The target is an HPt (histidine-containing phosphotransfer) domain-containing protein from an unclassified Mucilaginibacter.

Target sequence: MNANKPYDLTTIYAISDNNPEFLEKLLLVFTDAVSADIISLKAAANDNNWPEVGQLAHKIKPSLSHFGITSLTDVIRGLEHNSGTDSAYLKAMVNQLDNVMGNVLMGLKEEFPAVFK

Starting nanobody, numbered sequentially along the chain: DVQLVESGGGLVQAGGSLGLSCAASGTNGGMLNMGWYRQAPGKQREMVATSLSTGFTFYADSAKGRFTISRDNAKNTVYLQMNSLKPEDTAVYYCNYLERLRPGVVERYWGQGTQVTVSS

Backbone model:
């Protein structure tokens, strides 16, 4: 029985093609880049800079897809295409993004302890 | 039916340069990565360089600093510029393309290969 993980690495394993150094690089680059982009996205949301939130959501979206983080599909699309959406609702979506990514990073550290010191 | 057509291989003296290209056709637009592997006689096929749809590039240690991968998305074409070539770079170079067919299902495709021979 497969555990319910907040990610699915099928695509990442296919990309890395049994190269452990490549897999390690993908994991590290993803976590570093996405963490930095989420920090920037939250700051932009706090400033009500929704165009910048949309740009950052667009930047993050392919990485969420590659890591199989499907619970965020609607969230990231809504943050990307945010024109006409109530700001309180958008800020709630930012909180959901942050919470789910915290669970993803924790899960990756548990699965790959040698990669994440 | 994805097809990959490599070109640009050949014979070059050590220290020289070659550019490889690979055009993909029959794709579904769901590219995950596109890149180059090589196989020398009697050796296992090894990854040389790959370009991810996210914009990241990855190089094997043997290629870093000498080889540059680039991609033209409008032409669905990947390039490998190889500089400072060594006899050890002699191999058949294979284009490789990975695409998503549907959620959770991926497929990897290979070109026919192009010979690169580096004489000392």

All structures and binding effects here are computed estimates, which only experiments could confirm.

## Design 1

We begin with p.Phe56Ile in the binder's CDR2 and p.Arg100Met and p.Gly104Leu in CDR3, and computed binding goes up. Ile56 keeps the contact with target Val29 and adds Lys25. Position 100 trades a hydrogen bond to target Ser65 for contact with Thr11, while Leu104 reaches target Asp8. Added nonpolar contact may explain the gain, though we cannot credit any single edit. This becomes our template.

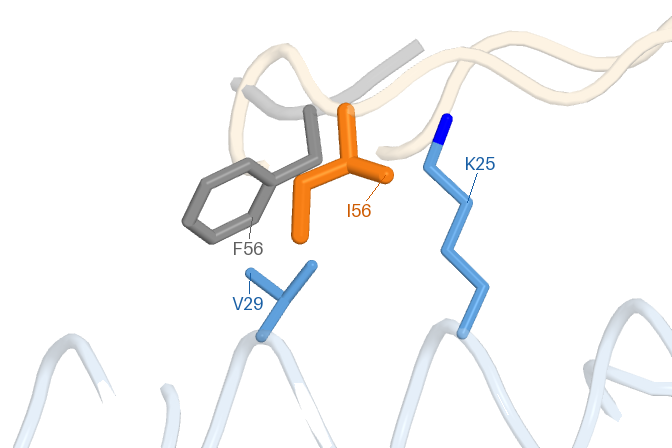
Here is p.Phe56Ile beside target Lys25 and Val29, with the old side chain gray, the new one orange and target residues blue. Only one of the repeated predictions is pictured each time, with dashes for its possible hydrogen bonds; only those that persist from model to model count as bonds in the text.

## Design 2

With p.Met100Tyr and p.Arg108Asn, both in CDR3, the design ranks far lower. No reliable complex is predicted, so we can reason only from the template, where Met100 meets target Thr11 and Arg108 hydrogen-bonds to the backbone of target Ala14. Tyrosine may be too bulky, or asparagine too short. We keep the template.

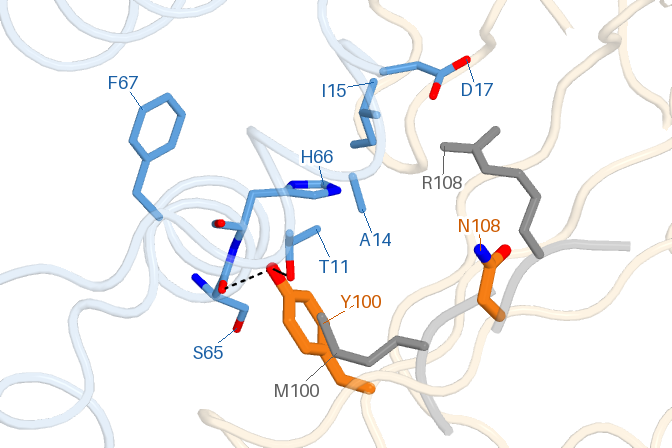
The edits p.Met100Tyr and p.Arg108Asn are shown with target Thr11, Ala14, Asp17 and Ser65.

## Design 3

Next come p.Leu52Pro and p.Ile56Phe in CDR2, and computed binding is essentially unchanged. Pro52 keeps target Phe22 but loses Ile15, while the restored Phe56 spreads across target Phe22, Lys25, Leu26 and Val29. Gains and losses may cancel, and the template stays.

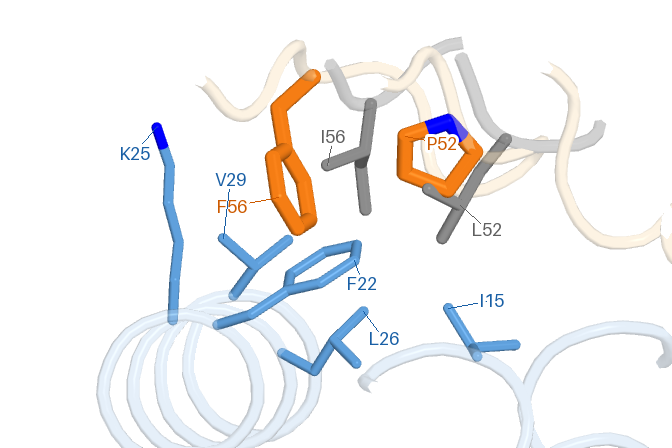
We see p.Ile56Phe and p.Leu52Pro among target Ile15, Phe22, Lys25, Leu26 and Val29.

## Design 4

Pair p.Leu32Asn in CDR1 with p.Met100Tyr, and computed binding goes down sharply. The model cannot place the binder with confidence. In the template, Leu32 rests against target Thr11, Ile15 and His66, a patch that a small polar amide probably covers poorly. Tyr100 is again a suspect, and we carry neither forward.

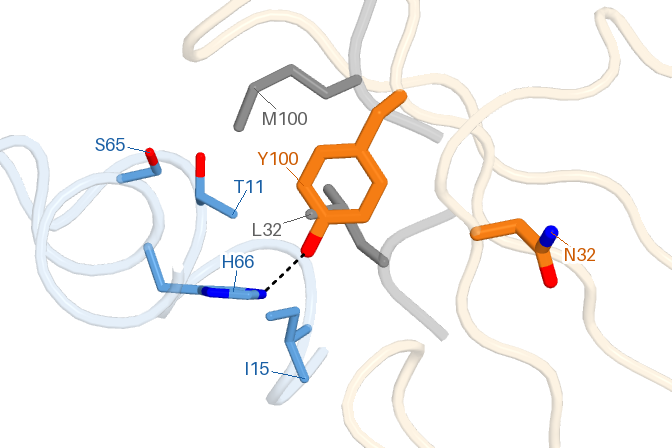
This view shows p.Met100Tyr and p.Leu32Asn near target Thr11, Ile15, Ser65 and His66.

## Design 5

The combination of p.Leu32Ile and CDR2's p.Phe58Met ranks lower. Ile32 keeps leucine's partners. Phe58 lies against target Asn19, Glu21 and Phe22, whereas methionine keeps Phe22 and turns toward Lys25 and Leu26. Binder Leu52 also loses target Phe22. A flexible chain may be a poor substitute for the flat ring, and the template stands.

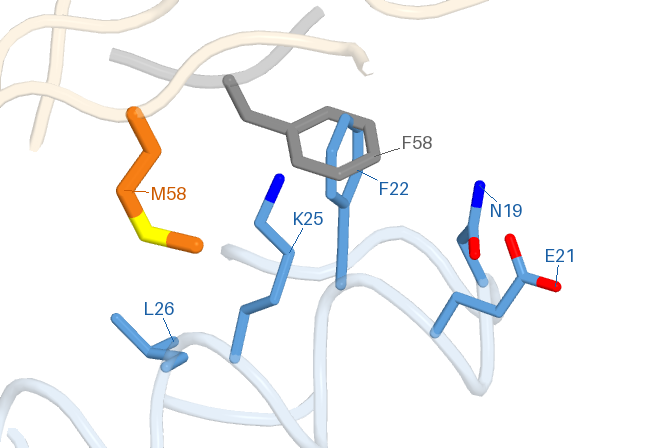
The edit p.Phe58Met appears with target Asn19, Glu21, Phe22, Lys25 and Leu26.

## Design 6

Now take p.Asn33Lys in CDR1 with p.Thr50Gln and p.Phe58Ser in CDR2. Computed binding goes down steeply, and no dependable arrangement emerges. In the template, Asn33 hydrogen-bonds to the backbone of target Ile15, while Thr50 and Phe58 flank target Phe22. Disturbing both sides of that ring is plausibly costly. We discard these edits.

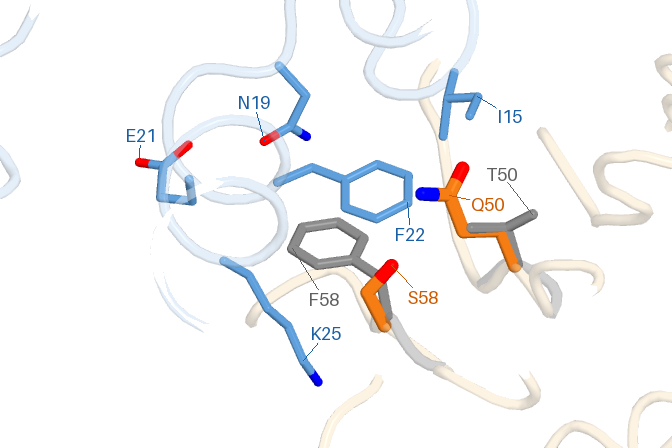
Laid onto the template's pose, p.Phe58Ser and p.Thr50Gln sit near target Asn19, Glu21 and Phe22.

## Design 7

Combining p.Phe58Arg with CDR3's p.Leu98Val and p.Leu104Lys gives a design that ranks much lower. Leu98 nestles against target Ala14 and Ile15, but the shorter valine only grazes Thr11 and Ala14. Arg58 loses target Glu21 despite their opposite charges, and Lys104 makes a backbone hydrogen bond with target Asp8. The binder repositions, perhaps for want of nonpolar support, and we keep the template.

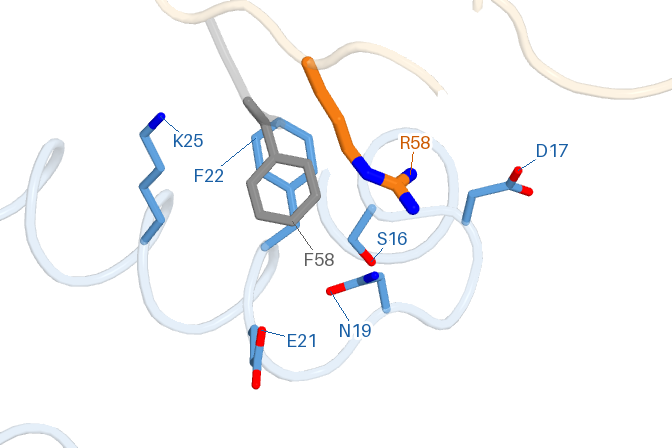
Here p.Phe58Arg is drawn with target Asp17, Asn19, Glu21 and Phe22.

## Design 8

After p.Thr50Asn, p.Leu52Asp and p.Leu98Ile, computed binding goes down a long way. Positions 50 and 52 both let go of target Phe22, Ile98 only skims target Ile15, and the binder settles differently. Aspartate is expensive to strip of water, which likely makes it a poor neighbor for this greasy surface. Nothing carries forward.

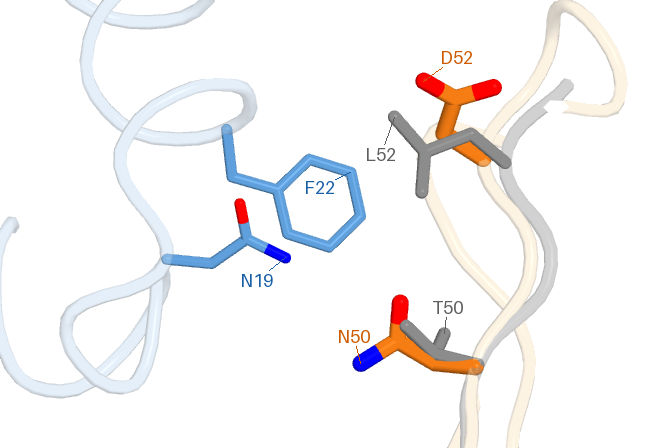
With the old binder laid onto the new pose, p.Leu52Asp and p.Thr50Asn appear near target Asn19 and Phe22.

## Design 9

The CDR2 edits p.Thr54Ile and p.Phe58Val rank lower than the template. Ile54 gains contact with target Pro62 and His66, and binder Asp61 forms a salt bridge with target Lys25. But Val58 gives up target Asn19 and Glu21, and binder Leu52 loses Phe22. The additions apparently fail to compensate, so the template remains.

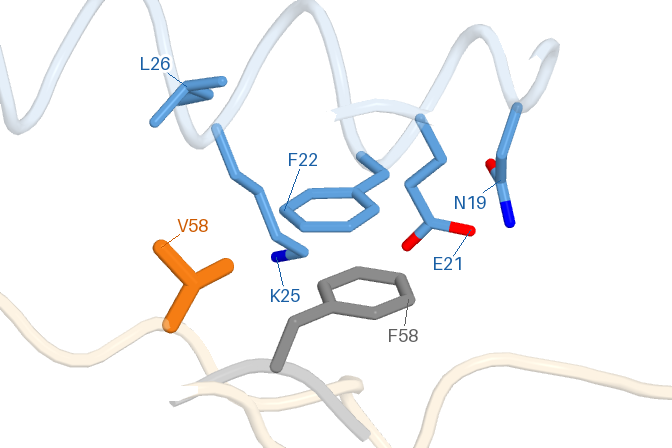
We see p.Phe58Val beside target Asn19, Glu21, Phe22 and Lys25.

## Design 10

With p.Pro103Ile and p.Leu104Asn in CDR3, computed binding goes up. Proline has no lasting partner, whereas Ile103 reaches target Ser65 and Thr70. Asn104 keeps the contact with target Asp8 and adds a hydrogen bond, which leucine's side chain cannot offer. Binder Val106 also meets target Thr11. Either edit could be responsible, and both enter the new template.

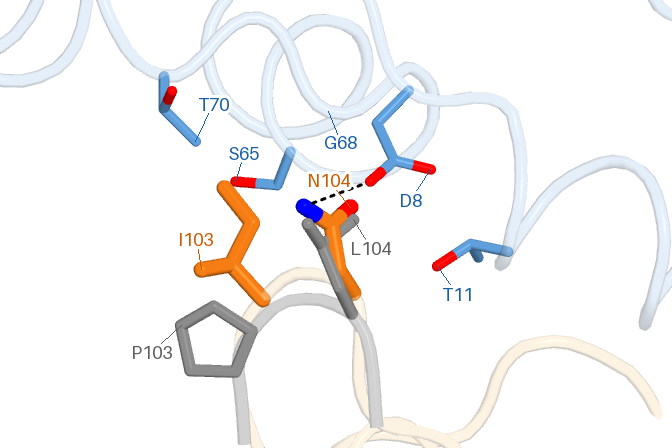
The edits p.Leu104Asn and p.Pro103Ile are shown with target Asp8, Ser65, Gly68 and Thr70.

## Design 11

Together, p.Leu52Met, p.Ile56Ser and p.Leu98Asp rank far lower. Met52 swaps target Phe22 for Leu26, Ser56 merely brushes target Val29, and Asp98 withdraws from target Ala14 and hardly meets Ile15. Lost nonpolar coverage is the likely cost, and we stay with the template.

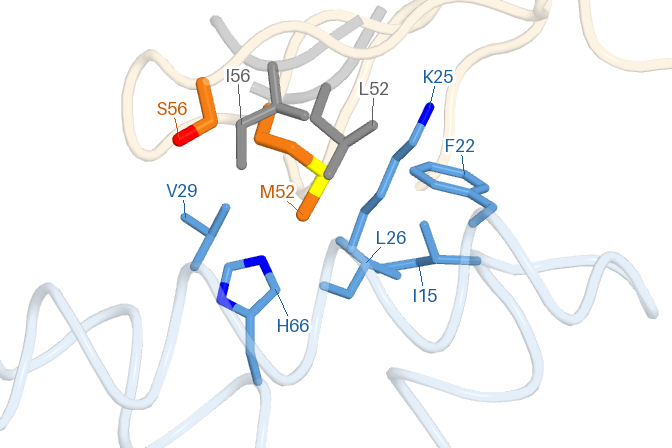
This view shows p.Leu52Met and p.Ile56Ser among target Ile15, Phe22, Leu26 and Val29.

## Design 12

For p.Leu98Lys with p.Arg108Gly, computed binding goes down sharply. Lys98 still touches target Ala14 and Ile15 and even forms a salt bridge with Asp17. However, Gly108 loses arginine's hydrogen bond to target Ala14, and binder Leu52 leaves target Ile15 and Phe22. A new charge pair need not improve a design, and we reject this one.

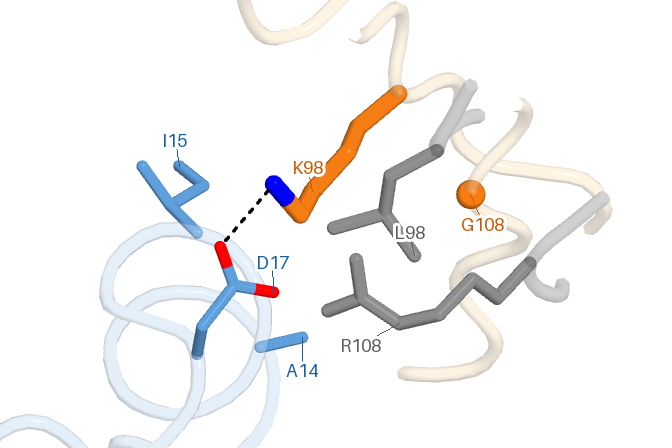
Here are p.Leu98Lys and p.Arg108Gly beside target Ala14, Ile15 and Asp17.

## Design 13

Introduce p.Leu98Gly and p.Ile103Thr, and the design ranks much lower, with no trustworthy complex. Glycine removes the side chain covering target Ala14 and Ile15 and may loosen CDR3, while threonine offers less nonpolar surface toward target Ser65 and Thr70. The template holds.

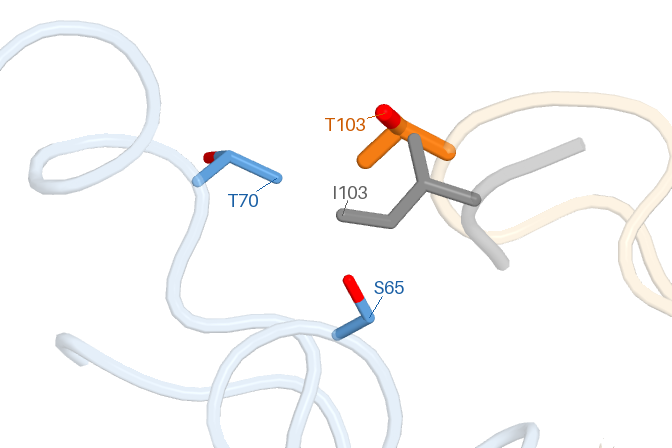
The edit p.Ile103Thr appears with target Ser65 and Thr70.

## Design 14

Computed binding for p.Phe58Lys plus p.Arg108Tyr goes down steeply, and the binder's placement is uncertain. The edits remove both the ring beside target Phe22 and the arginine that bonds to target Ala14, and either loss could matter. We keep neither edit.

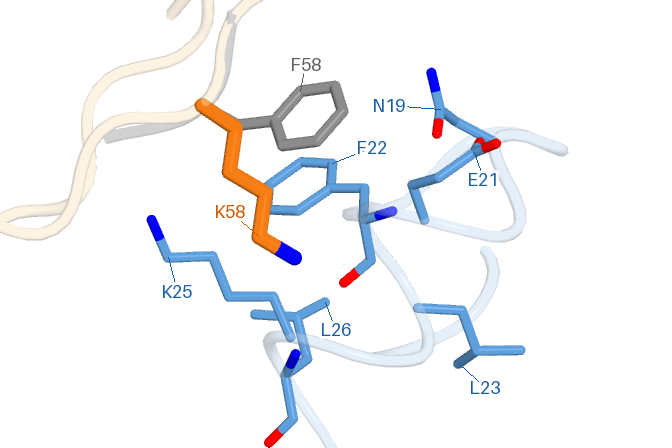
Laid onto the template's pose, p.Phe58Lys is drawn near target Asn19, Glu21, Phe22 and Lys25.

## Design 15

A design carrying p.Leu32Trp, p.Leu52Glu and p.Leu98Met ranks far lower, again without a convincing complex. All these leucines touch target Ile15 in the template. Tryptophan may crowd that site and glutamate may bury a charge, though the causes cannot be separated. The template is unchanged.

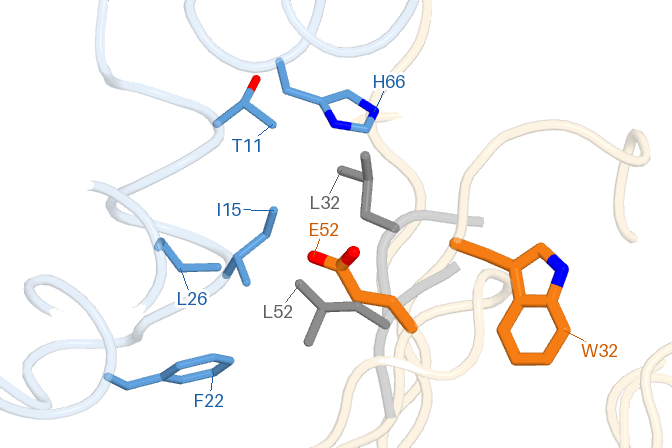
Overlaid on the template's pose, p.Leu52Glu and p.Leu32Trp appear with target Thr11, Ile15, Phe22 and His66.

## Design 16

When we combine p.Leu32Ile, p.Leu98Ala and p.Arg108Gly, computed binding goes down markedly. Ile32 retains its partners, but Ala98 scarcely reaches target Ile15, Gly108 disengages, and binder Leu52 loses target Ile15 and Phe22. The shortened CDR3 side chains are the likelier cause, and we keep the template.

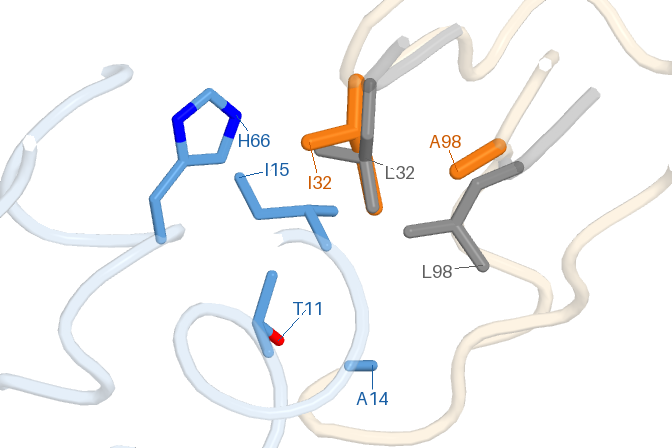
We see p.Leu32Ile and p.Leu98Ala beside target Thr11, Ala14, Ile15 and His66.

## Design 17

With p.Leu32Asn and p.Ile103Trp, the design ranks far lower. Trp103 spreads over target Asp8, Gly68 and Thr70, but binder Asn104 loses its hydrogen bond to Asp8. Meanwhile, Asn32 abandons target Thr11, Ile15 and His66, suggesting again that this position needs a nonpolar side chain. Both edits are dropped.

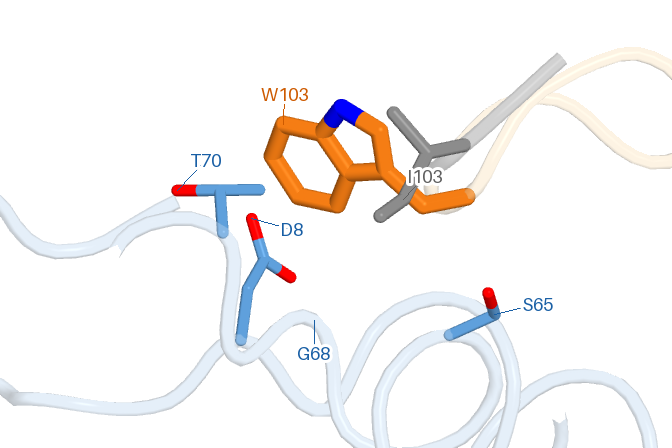
This view shows p.Ile103Trp among target Asp8, Ser65, Gly68 and Thr70.

## Design 18

Now p.Leu32Ile joins p.Leu52Val, and computed binding goes up. Ile32 still meets target Thr11, Ile15 and His66, and Val52 still meets target Ile15 and Phe22. Binder Ile56 gains target Leu26, while Met100 loses target His66. A subtly better fit is possible, but the contacts do not really explain the gain. We adopt both edits.

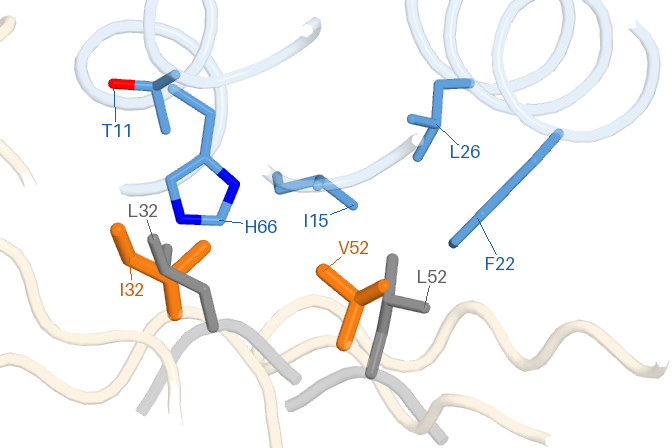
Here are p.Leu32Ile and p.Leu52Val with target Thr11, Ile15, Phe22, Leu26 and His66.

## What this target wants

Design 18 is the best overall and ranks far higher than the start, with a confidently predicted interface. It carries p.Leu32Ile, p.Leu52Val, p.Phe56Ile, p.Arg100Met, p.Pro103Ile and p.Gly104Asn.

Final sequence: DVQLVESGGGLVQAGGSLGLSCAASGTNGGMINMGWYRQAPGKQREMVATSVSTGITFYADSAKGRFTISRDNAKNTVYLQMNSLKPEDTAVYYCNYLEMLRINVVERYWGQGTQVTVSS

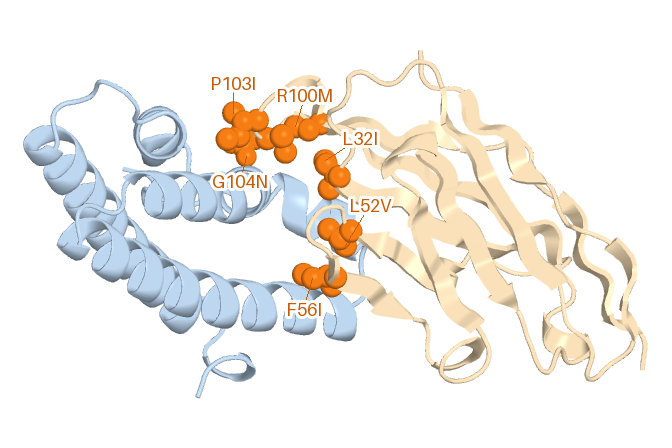
The final complex shows the target in pale blue and the binder in pale orange, with side chains changed from the start as orange spheres.

The predictions favor close nonpolar coverage of target Ile15 and Phe22. On the binder, that means isoleucine or leucine at 32, a compact nonpolar residue such as valine at 52, Phe58 and Leu98, supported by Met47 and Thr50. Every design replacing Phe58, Leu98 or Arg108 ranks lower, although always with other edits present.

Around that center, the predictions favor a hydrophobic residue at 56 against target Val29, Met100 against Thr11, and Ile103 beside Thr70. Polar groups suit specific partners: binder Asn104 with target Asp8, Tyr37 with Asp17, and Arg108 with the backbone of Ala14.

They disfavor acidic residues at binder positions 52 and 98, asparagine or tryptophan at 32, and tyrosine at 100. Above all, they argue against giving up the fit around target Ile15 and Phe22 for a new salt bridge or extra contacts at the edge.